# Side-chain replacements in a minibinder for a GntR family regulator

A tryptophan, the only one at the site, offers its broad ring from a helix of the target, a DNA-binding GntR family transcriptional regulator from Eubacteriales. All structures and binding effects described here are computed, not measured.

Target sequence: MDKSVKEDKFSNAYEYIKNKIILGEYLPLQDISDMELQKELGMSRTPIREAIQRLEKDSFVKIYPRKGTLVGEIDYNLVNAIYEVRLLNEPYIAVECYNRLSKEWLKKMYDSFQNPPEFKDHEEYVKYYTRLDDCLHNTVISQSQNSFLKELLNVVADHSNRIRVYCAKVNLNYTLSIEEHLEILDSMLCNNDADVLENYKMHIRNSWNNAMDLIFPKKSIL

Starting minibinder, 88 residues: SSSKTLMGIDLSGMSLNADASVLFFILIGSSDDSYSDIEAAFDRVMEVSSNKDKLADVLGSIDDFEEFAGMSADEIADLIMEKLREAQ

Folding the sequences together gives this model.
């Protein structure tokens, strides 16, 4: 039986297409061609169509009856929806679960934010701190014992990563607040529940405002 | 499912964004290396690793993070690549 091969092909197709979208290699509203993907991946139509249907369920693409499949937009509603879910859930997971994170790991993360390597340019700076940000937030989410919450937040985390990549592409001065991350990590190291909650909330609020300002600047008030 | 950990962090439930490769990138990072050197070392390991689950298995077999104290990114990458070859 080729059950494991079938699951491998679906998973490979899903991850390939999703990563192209997250990394901005597939642009918003770009057409997704089943035939081109079959050629690129050396796969039949079935696993690719299943992957596309899952991507639509996860809001990465839209399937239009007469136009085919388009990469989803990064619009006002998506950004607000993603950050609202993060704000409502992630700070409370952090407070509930941070004691399950080893002190060794917390200290390594703190040191990595505070004492970065040498960067040759701003692009390296953004890549480094984006990886640290992804690592911190997704590791916190992974500690939740609620499988429904983790499943939801894994999709939200992928959208958050896509939004951050897009912010970095549209604004050459894009930065992440190192101080906000250090405050979260310090509050966790000091076992201060109230500060963990407040610092995590503040960080998500500031990230939300920053994403909105960078992606939708100078919005007209009519 | 399996108890794959890195520095006490369970790897088995992570999304792509927090998978073993991201934790490995953090592990090899040091202020003593340039980012370019860290990225090159990371890329060498990722080229040898065809499957992120295999990397997670190798990382989960490491008992003591302090084994890497004082090592450069290249030295850590060489060690991990050797472990990946042994796991073939």

That tryptophan is W105. Throughout, names such as W105 belong to the target, while "position" always refers to the binder. Each trial modifies the current lead, the best design so far, and is compared with it.

## G to Y at position 8, L to M at position 23, S to D at position 30

How does this trio look for binding? Poor; predicted binding deteriorates, and the starting design stays.

Methionine at position 23, in helix 2, reaches L132 and C135, where leucine has no lasting contact. Neither other new residue engages the target. The binder shifts and position 42 leaves R131, so the added hydrophobic contact may come at the expense of the overall fit.

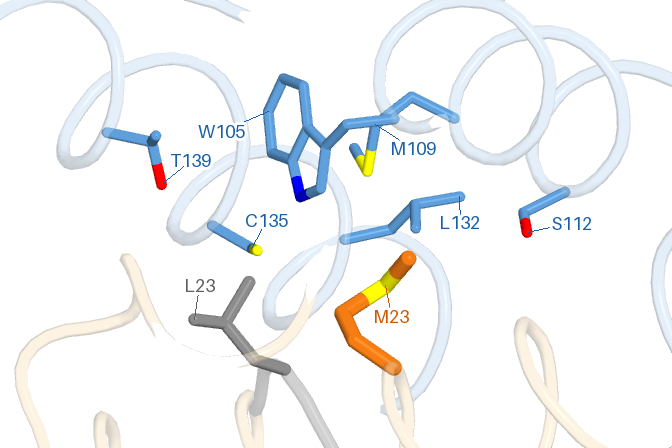
L to M at position 23 near L132 and C135, with the old side chain gray, the new one orange and target residues blue. Here and below, any dashes link polar atoms that lie close in one sampled model; the text follows the consensus of the predictions, so the two can differ.

## D to P at position 33, Y to W at position 35

Keep or toss, binding-wise? Toss; predicted binding worsens sharply.

The tyrosine at position 35, in helix 3, rests against P117, F119, E124, K127 and Y128. The variant cannot be placed reliably on the target. Tryptophan may be too bulky here, or proline may constrain the preceding loop.

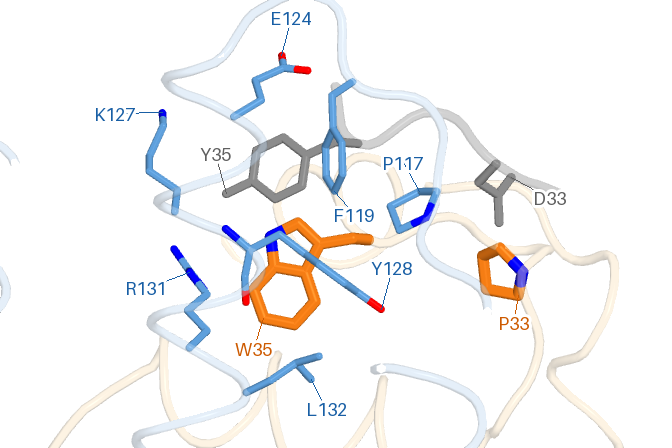
Y to W at position 35 and D to P at position 33, overlaid on the earlier pose near P117 and Y128.

## D to G at position 10, G to L at position 13, F to V at position 25

What is the call: keep, cut, or indifferent? Cut; modelled binding is far weaker.

The new leucine meets K127 and T130, and the valine meets M109, but the binder moves and position 9 loses W105. Moving a glycine within the loop could change its preferred shape, though no replacement is isolated.

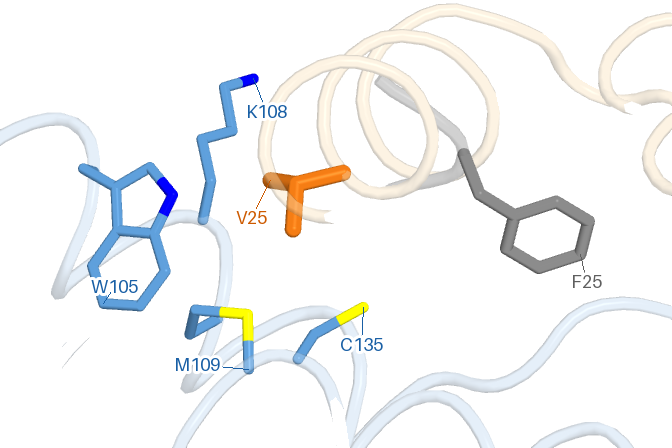
F to V at position 25 near W105 and M109, with the old binder overlaid on the new pose.

## L to D at position 27, Y to N at position 35

Does this pair compromise binding? Yes, severely, in the prediction.

No dependable binding arrangement emerges. Asparagine probably cannot cover the surface that tyrosine covers between P117 and Y128. Position 27 has no stable contact to lose, but aspartate could unsettle helix 2.

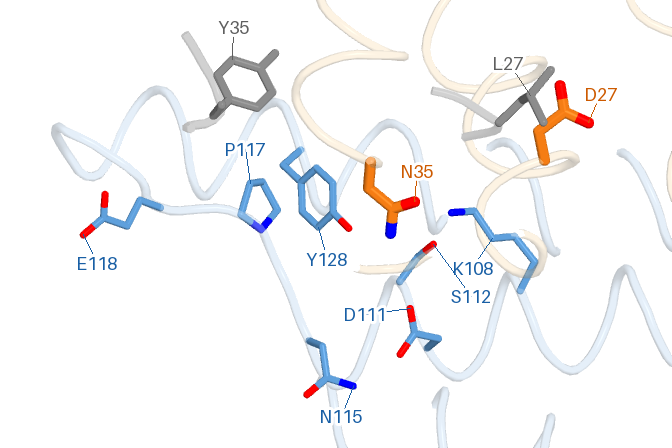
Y to N at position 35 and L to D at position 27, overlaid on the earlier pose near K108, P117 and Y128.

## M to Y at position 7, I to G at position 26, Y to R at position 35

Consider these three. Do they raise, lower, or preserve binding? They are predicted to lower it greatly.

The binder's placement is again uncertain. Both the methionine lying against W105 and the ring beside Y128 are replaced, and glycine may loosen helix 2. Any of these could contribute.

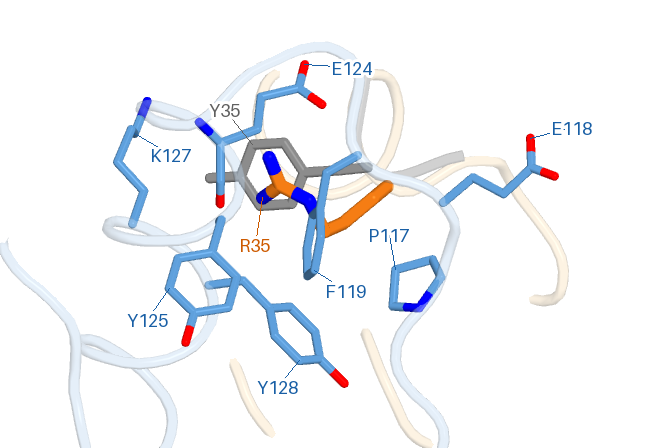
Y to R at position 35, beside E124, K127 and Y128.

## Y to D at position 35, S to D at position 36

How do two aspartates look for binding? Very poor; computed binding deteriorates steeply.

The serine at position 36 hydrogen-bonds to E124 in the current lead. Removing the neighboring ring and putting two acids near that glutamate plausibly trades packing for repulsion, although there is no trustworthy model of the new complex.

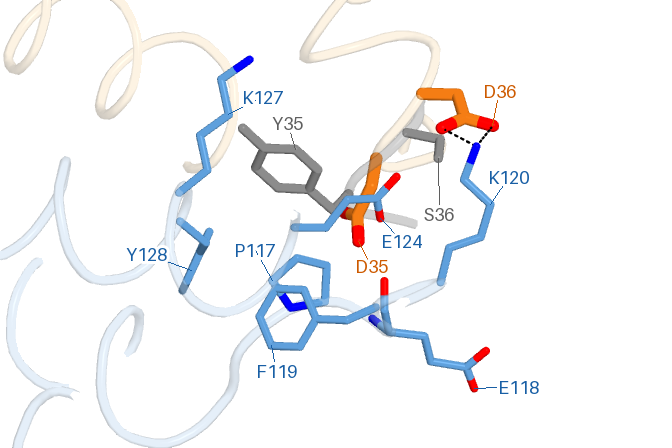
Y to D at position 35 and S to D at position 36, near K120, E124 and Y128.

## T to I at position 5, S to L at position 50

Keep or toss this pair? Keep; predicted binding improves, and the variant becomes the current lead.

Neither position holds a consistent target contact before or after, so direct contacts do not explain the gain. Elsewhere, position 14 picks up N138 and position 21 picks up D134, while position 35 loses P117.

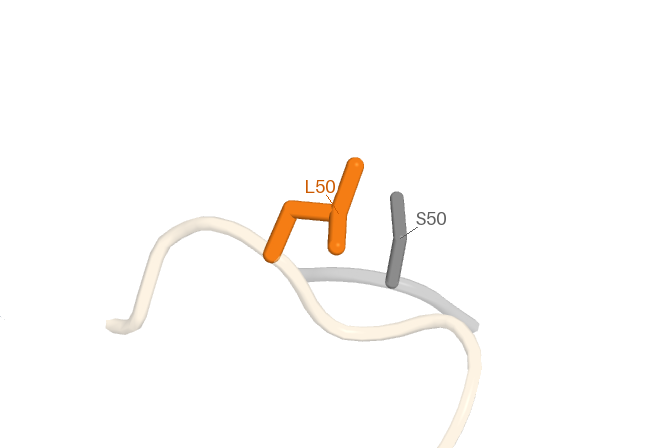
S to L at position 50, with no target residue close enough to draw.

## I to M at position 9, N to Q at position 17, I to Y at position 28

Keep, cut, or indifferent? Indifferent; modelled binding is about flat, and the current lead stands.

Methionine retains W105 and T139 and adds Q143. Glutamine exchanges a hydrogen bond to D158 for packing against N19 and I22. Tyrosine reaches S112 and P117 and hydrogen-bonds to Y128. However, position 35 loses E118, F119 and K127, so gains and losses may cancel.

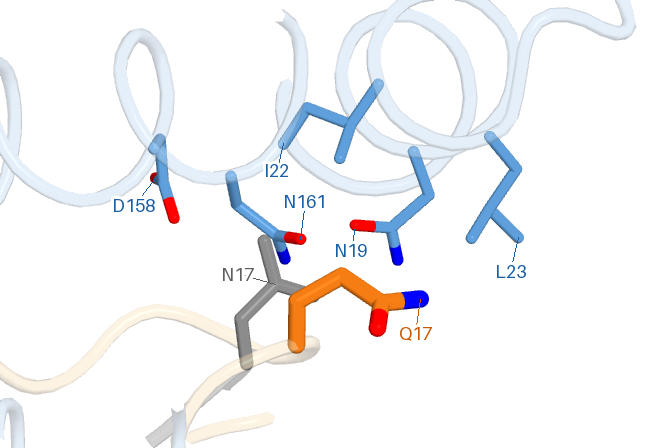
N to Q at position 17, near N19, I22 and D158.

## F to W at position 24, Y to F at position 35, I to V at position 38

Do these replacements compromise binding? They don't; they are predicted to strengthen it, and all three enter the current lead.

Tryptophan keeps Y128 and R131 and extends to L132, a hydrophobic partner suited to its larger ring. Phenylalanine still lies against E124, K127 and Y128, without tyrosine's hydrogen bond to R131, and valine lets go of P117. The binder's early loop also gains I141 and K150. The credit belongs to the set.

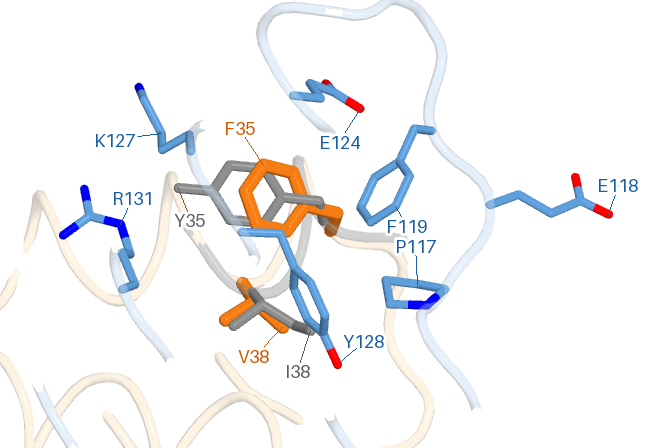
Y to F at position 35 and I to V at position 38, near P117, Y128 and R131.

## M to N at position 7, G to N at position 29, F to Y at position 35

Does this set raise, lower, or preserve binding? It lowers predicted binding a great deal.

Tyrosine recovers its hydrogen bond to R131, but position 7 trades packing against E104 for a backbone hydrogen bond to S102, and position 29 loses its bond to K108. The binder shifts, breaking loop contacts with I141, K150 and N154, which may outweigh the gains.

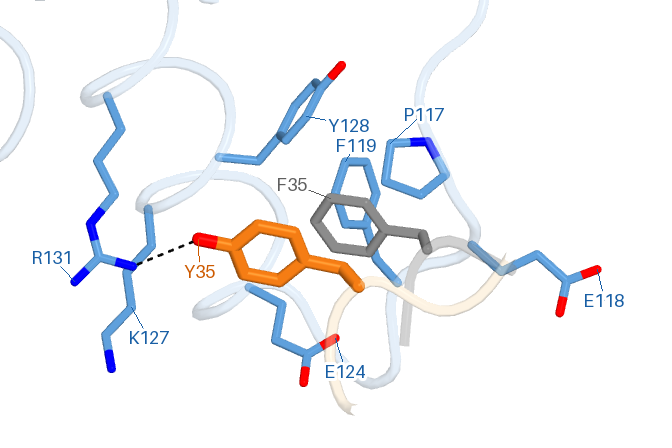
F to Y at position 35, among P117, E124, Y128 and R131.

## G to N at position 29, F to Y at position 35, S to D at position 36

How does this combination look? Unremarkable, with expected binding essentially unchanged, so it is not carried forward.

Asparagine now leans on K108 and hydrogen-bonds to S112, while tyrosine stays against Y128. Aspartate forms a salt bridge with K120 but sits near the like-charged E124. Two replacements recur from the previous trial, suggesting that position 7 drives that loss or that the aspartate compensates here.

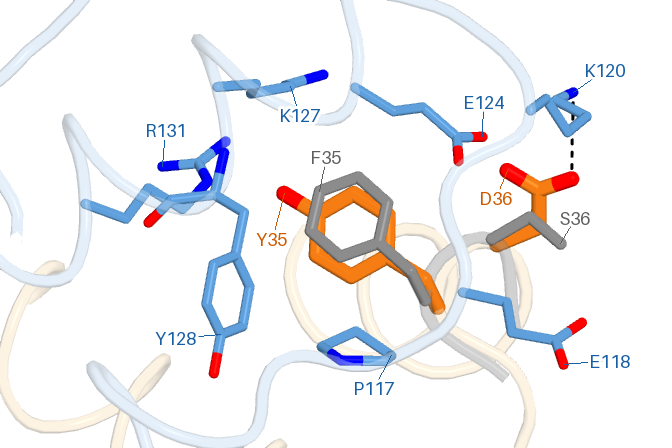
F to Y at position 35 and S to D at position 36, near K120, E124 and Y128.

## N to Y at position 17, A to N at position 18, E to W at position 39

Keep or toss, as far as binding goes? Toss; computed binding is much worse.

The glutamate at position 39 forms salt bridges with K127 and R131, which tryptophan cannot supply. Enlarging the alanine that sits against N138 may also crowd the interface. The variant finds no convincing placement, leaving the cause open.

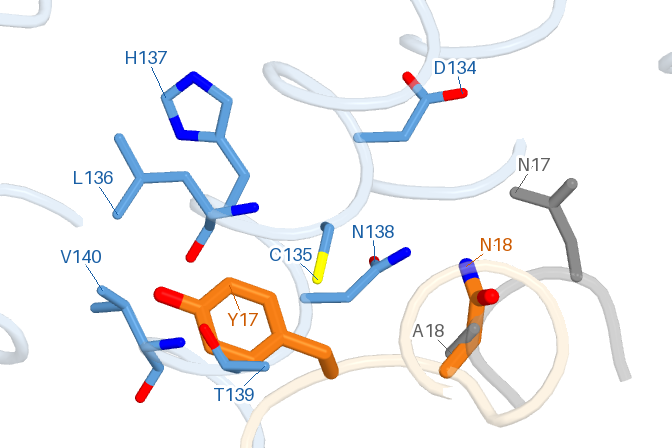
N to Y at position 17 and A to N at position 18, overlaid on the earlier pose near D134 and N138.

## K to A at position 4, G to P at position 29, L to S at position 50

What is the call here: keep, cut, or indifferent? Cut; predicted binding worsens.

Proline, an awkward residue within a helix, loses glycine's backbone hydrogen bond to K108, and neighboring position 28 leaves Y128. In the current lead, the leucine at position 50 rests on Y16, whereas serine only grazes N12. Either loss could matter; position 4 stays unengaged.

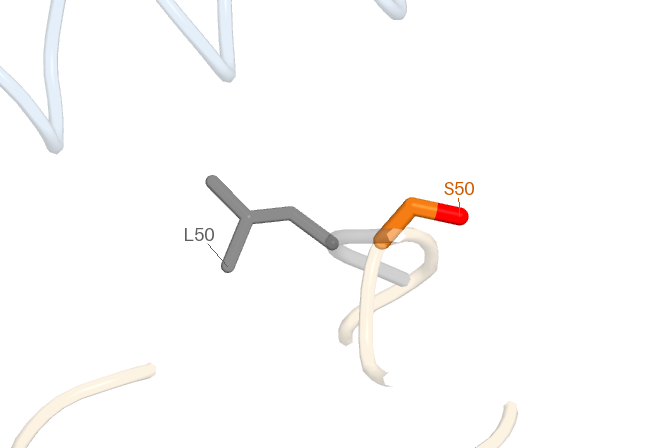
L to S at position 50, with the old binder overlaid on the new pose and no target residue near enough to draw.

## G to A at position 13, W to Y at position 24, L to K at position 50

Does this trio compromise binding? Yes, according to the prediction.

Alanine loses glycine's backbone hydrogen bond to N154, and the surrounding loop releases K150. Tyrosine keeps Y128 and R131 but falls short of L132, and lysine gives up Y16. Each replacement removes a contact, so they may share the cost.

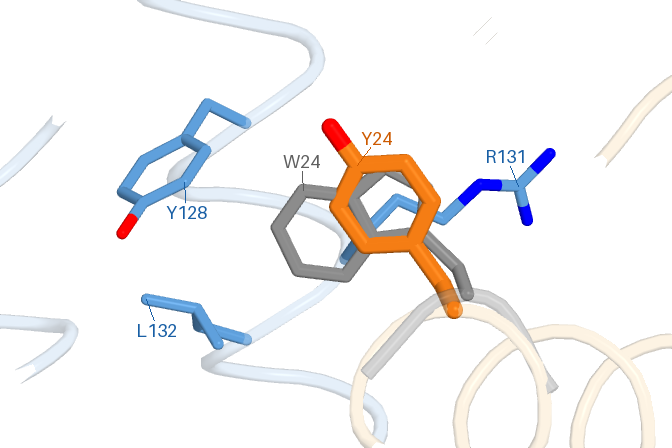
W to Y at position 24, beside Y128, R131 and L132.

## F to V at position 25, N to H at position 51

Consider this pair. Does it raise, lower, or preserve binding? It lowers modelled binding sharply.

The phenylalanine at position 25 now nestles among W105, K108, M109, L132 and C135. Valine reaches only W105 and M109, and the binder shifts. Position 51 loses just a glancing touch with N12, so an underfilled hydrophobic patch is the likelier cause. Both trials containing this valine fare badly, though neither isolates it.

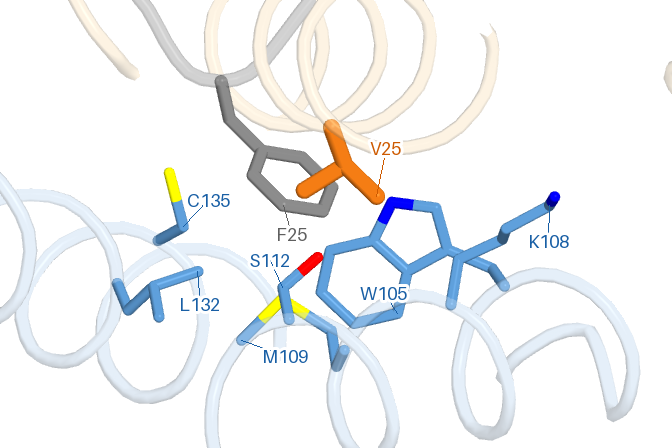
F to V at position 25, among W105, M109, L132 and C135.

## N to S at position 17, A to E at position 18

How do these neighbors look for binding? Very poor; predicted binding falls a long way.

Position 17 loses only faint contacts. At position 18, glutamate gives up alanine's packing against N138 and merely brushes S142. The binder moves, and its loop loses hydrogen bonds to K150 and N154. Both larger residues tried at position 18 accompany large losses, suggesting limited room.

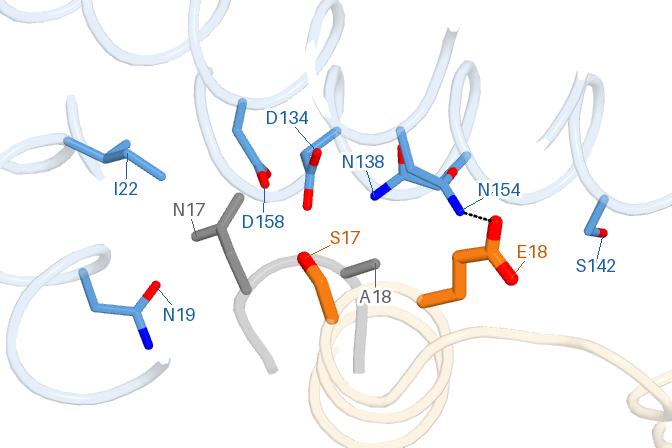
N to S at position 17 and A to E at position 18, near N138, S142 and D158.

## L to D at position 16, N to F at position 17, E to S at position 66

Keep or toss these three? Toss; binding is expected to worsen.

Phenylalanine gains packing against the target's I22, L23, R131, D134 and N161. However, aspartate brings a negative charge beside E15, where leucine is neutral, and the early loop loses I141 and K150. Serine only skims E104, which the aspartate at position 64 now approaches. Repulsion and lost loop contacts may outweigh the new ring.

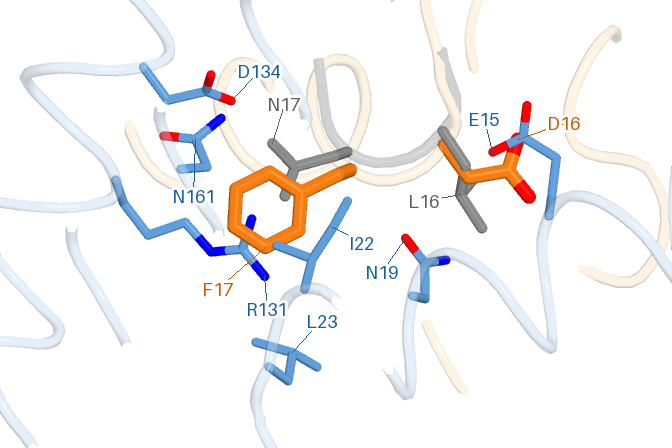
N to F at position 17 and L to D at position 16, near E15, I22 and D134.

## F to I at position 35, F to W at position 42, K to N at position 52

Keep, cut, or indifferent? Indifferent; computed binding is roughly level, and the current lead stays.

Isoleucine fits against P117, F119, E124 and Y128, suggesting that position 35 need not be aromatic. Tryptophan meets R131 as phenylalanine does, and position 52 loses only a marginal contact. Position 39 loses its salt bridge with K127 without an evident net cost.

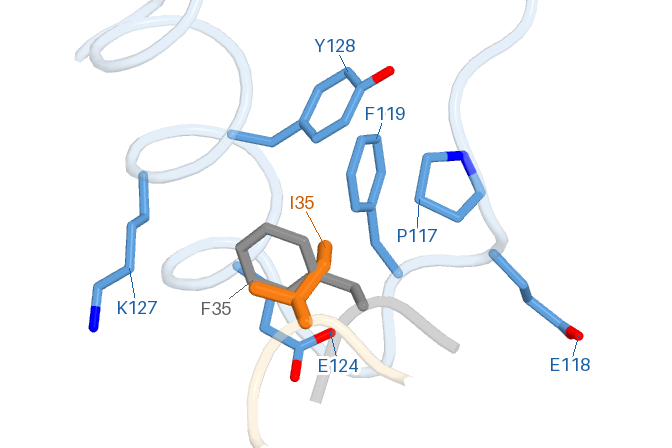
F to I at position 35, beside P117, F119, E124 and Y128.

## The final design and what this target wants

The best design carries T to I at position 5, F to W at position 24, Y to F at position 35, I to V at position 38 and S to L at position 50. It is predicted to bind far better than the start, with a confidently modelled interface.

Final sequence: SSSKILMGIDLSGMSLNADASVLWFILIGSSDDSFSDVEAAFDRVMEVSLNKDKLADVLGSIDDFEEFAGMSADEIADLIMEKLREAQ

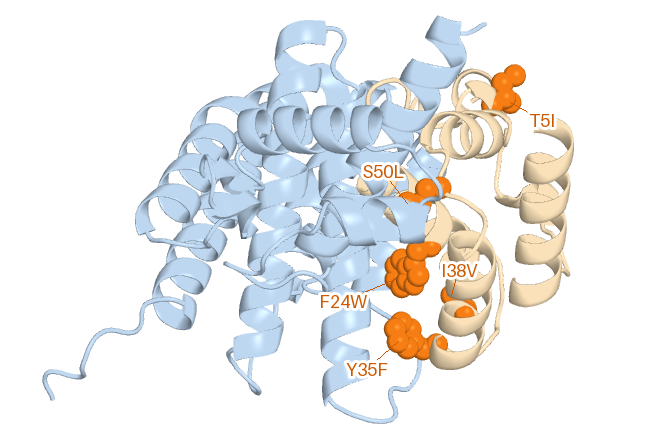
The whole final complex, with the target pale blue, the binder pale orange and side chains that differ from the start as orange spheres.

The predictions favor large rings on helix 2: tryptophan at position 24 against Y128, R131 and L132, and phenylalanine at position 25 beside W105. On helix 3, they accept phenylalanine, tyrosine or isoleucine at position 35, with glutamate at position 39 facing K127 and R131. They also favor alanine at position 18, leucine at position 50 near Y16, and a loop at positions 12 to 15 that holds K150 and N154.

They disfavor charged residues, asparagine or tryptophan at position 35, valine at position 25, larger residues at position 18, proline at position 29 and an acid beside E15. Because every trial combines replacements, each preference remains an inference.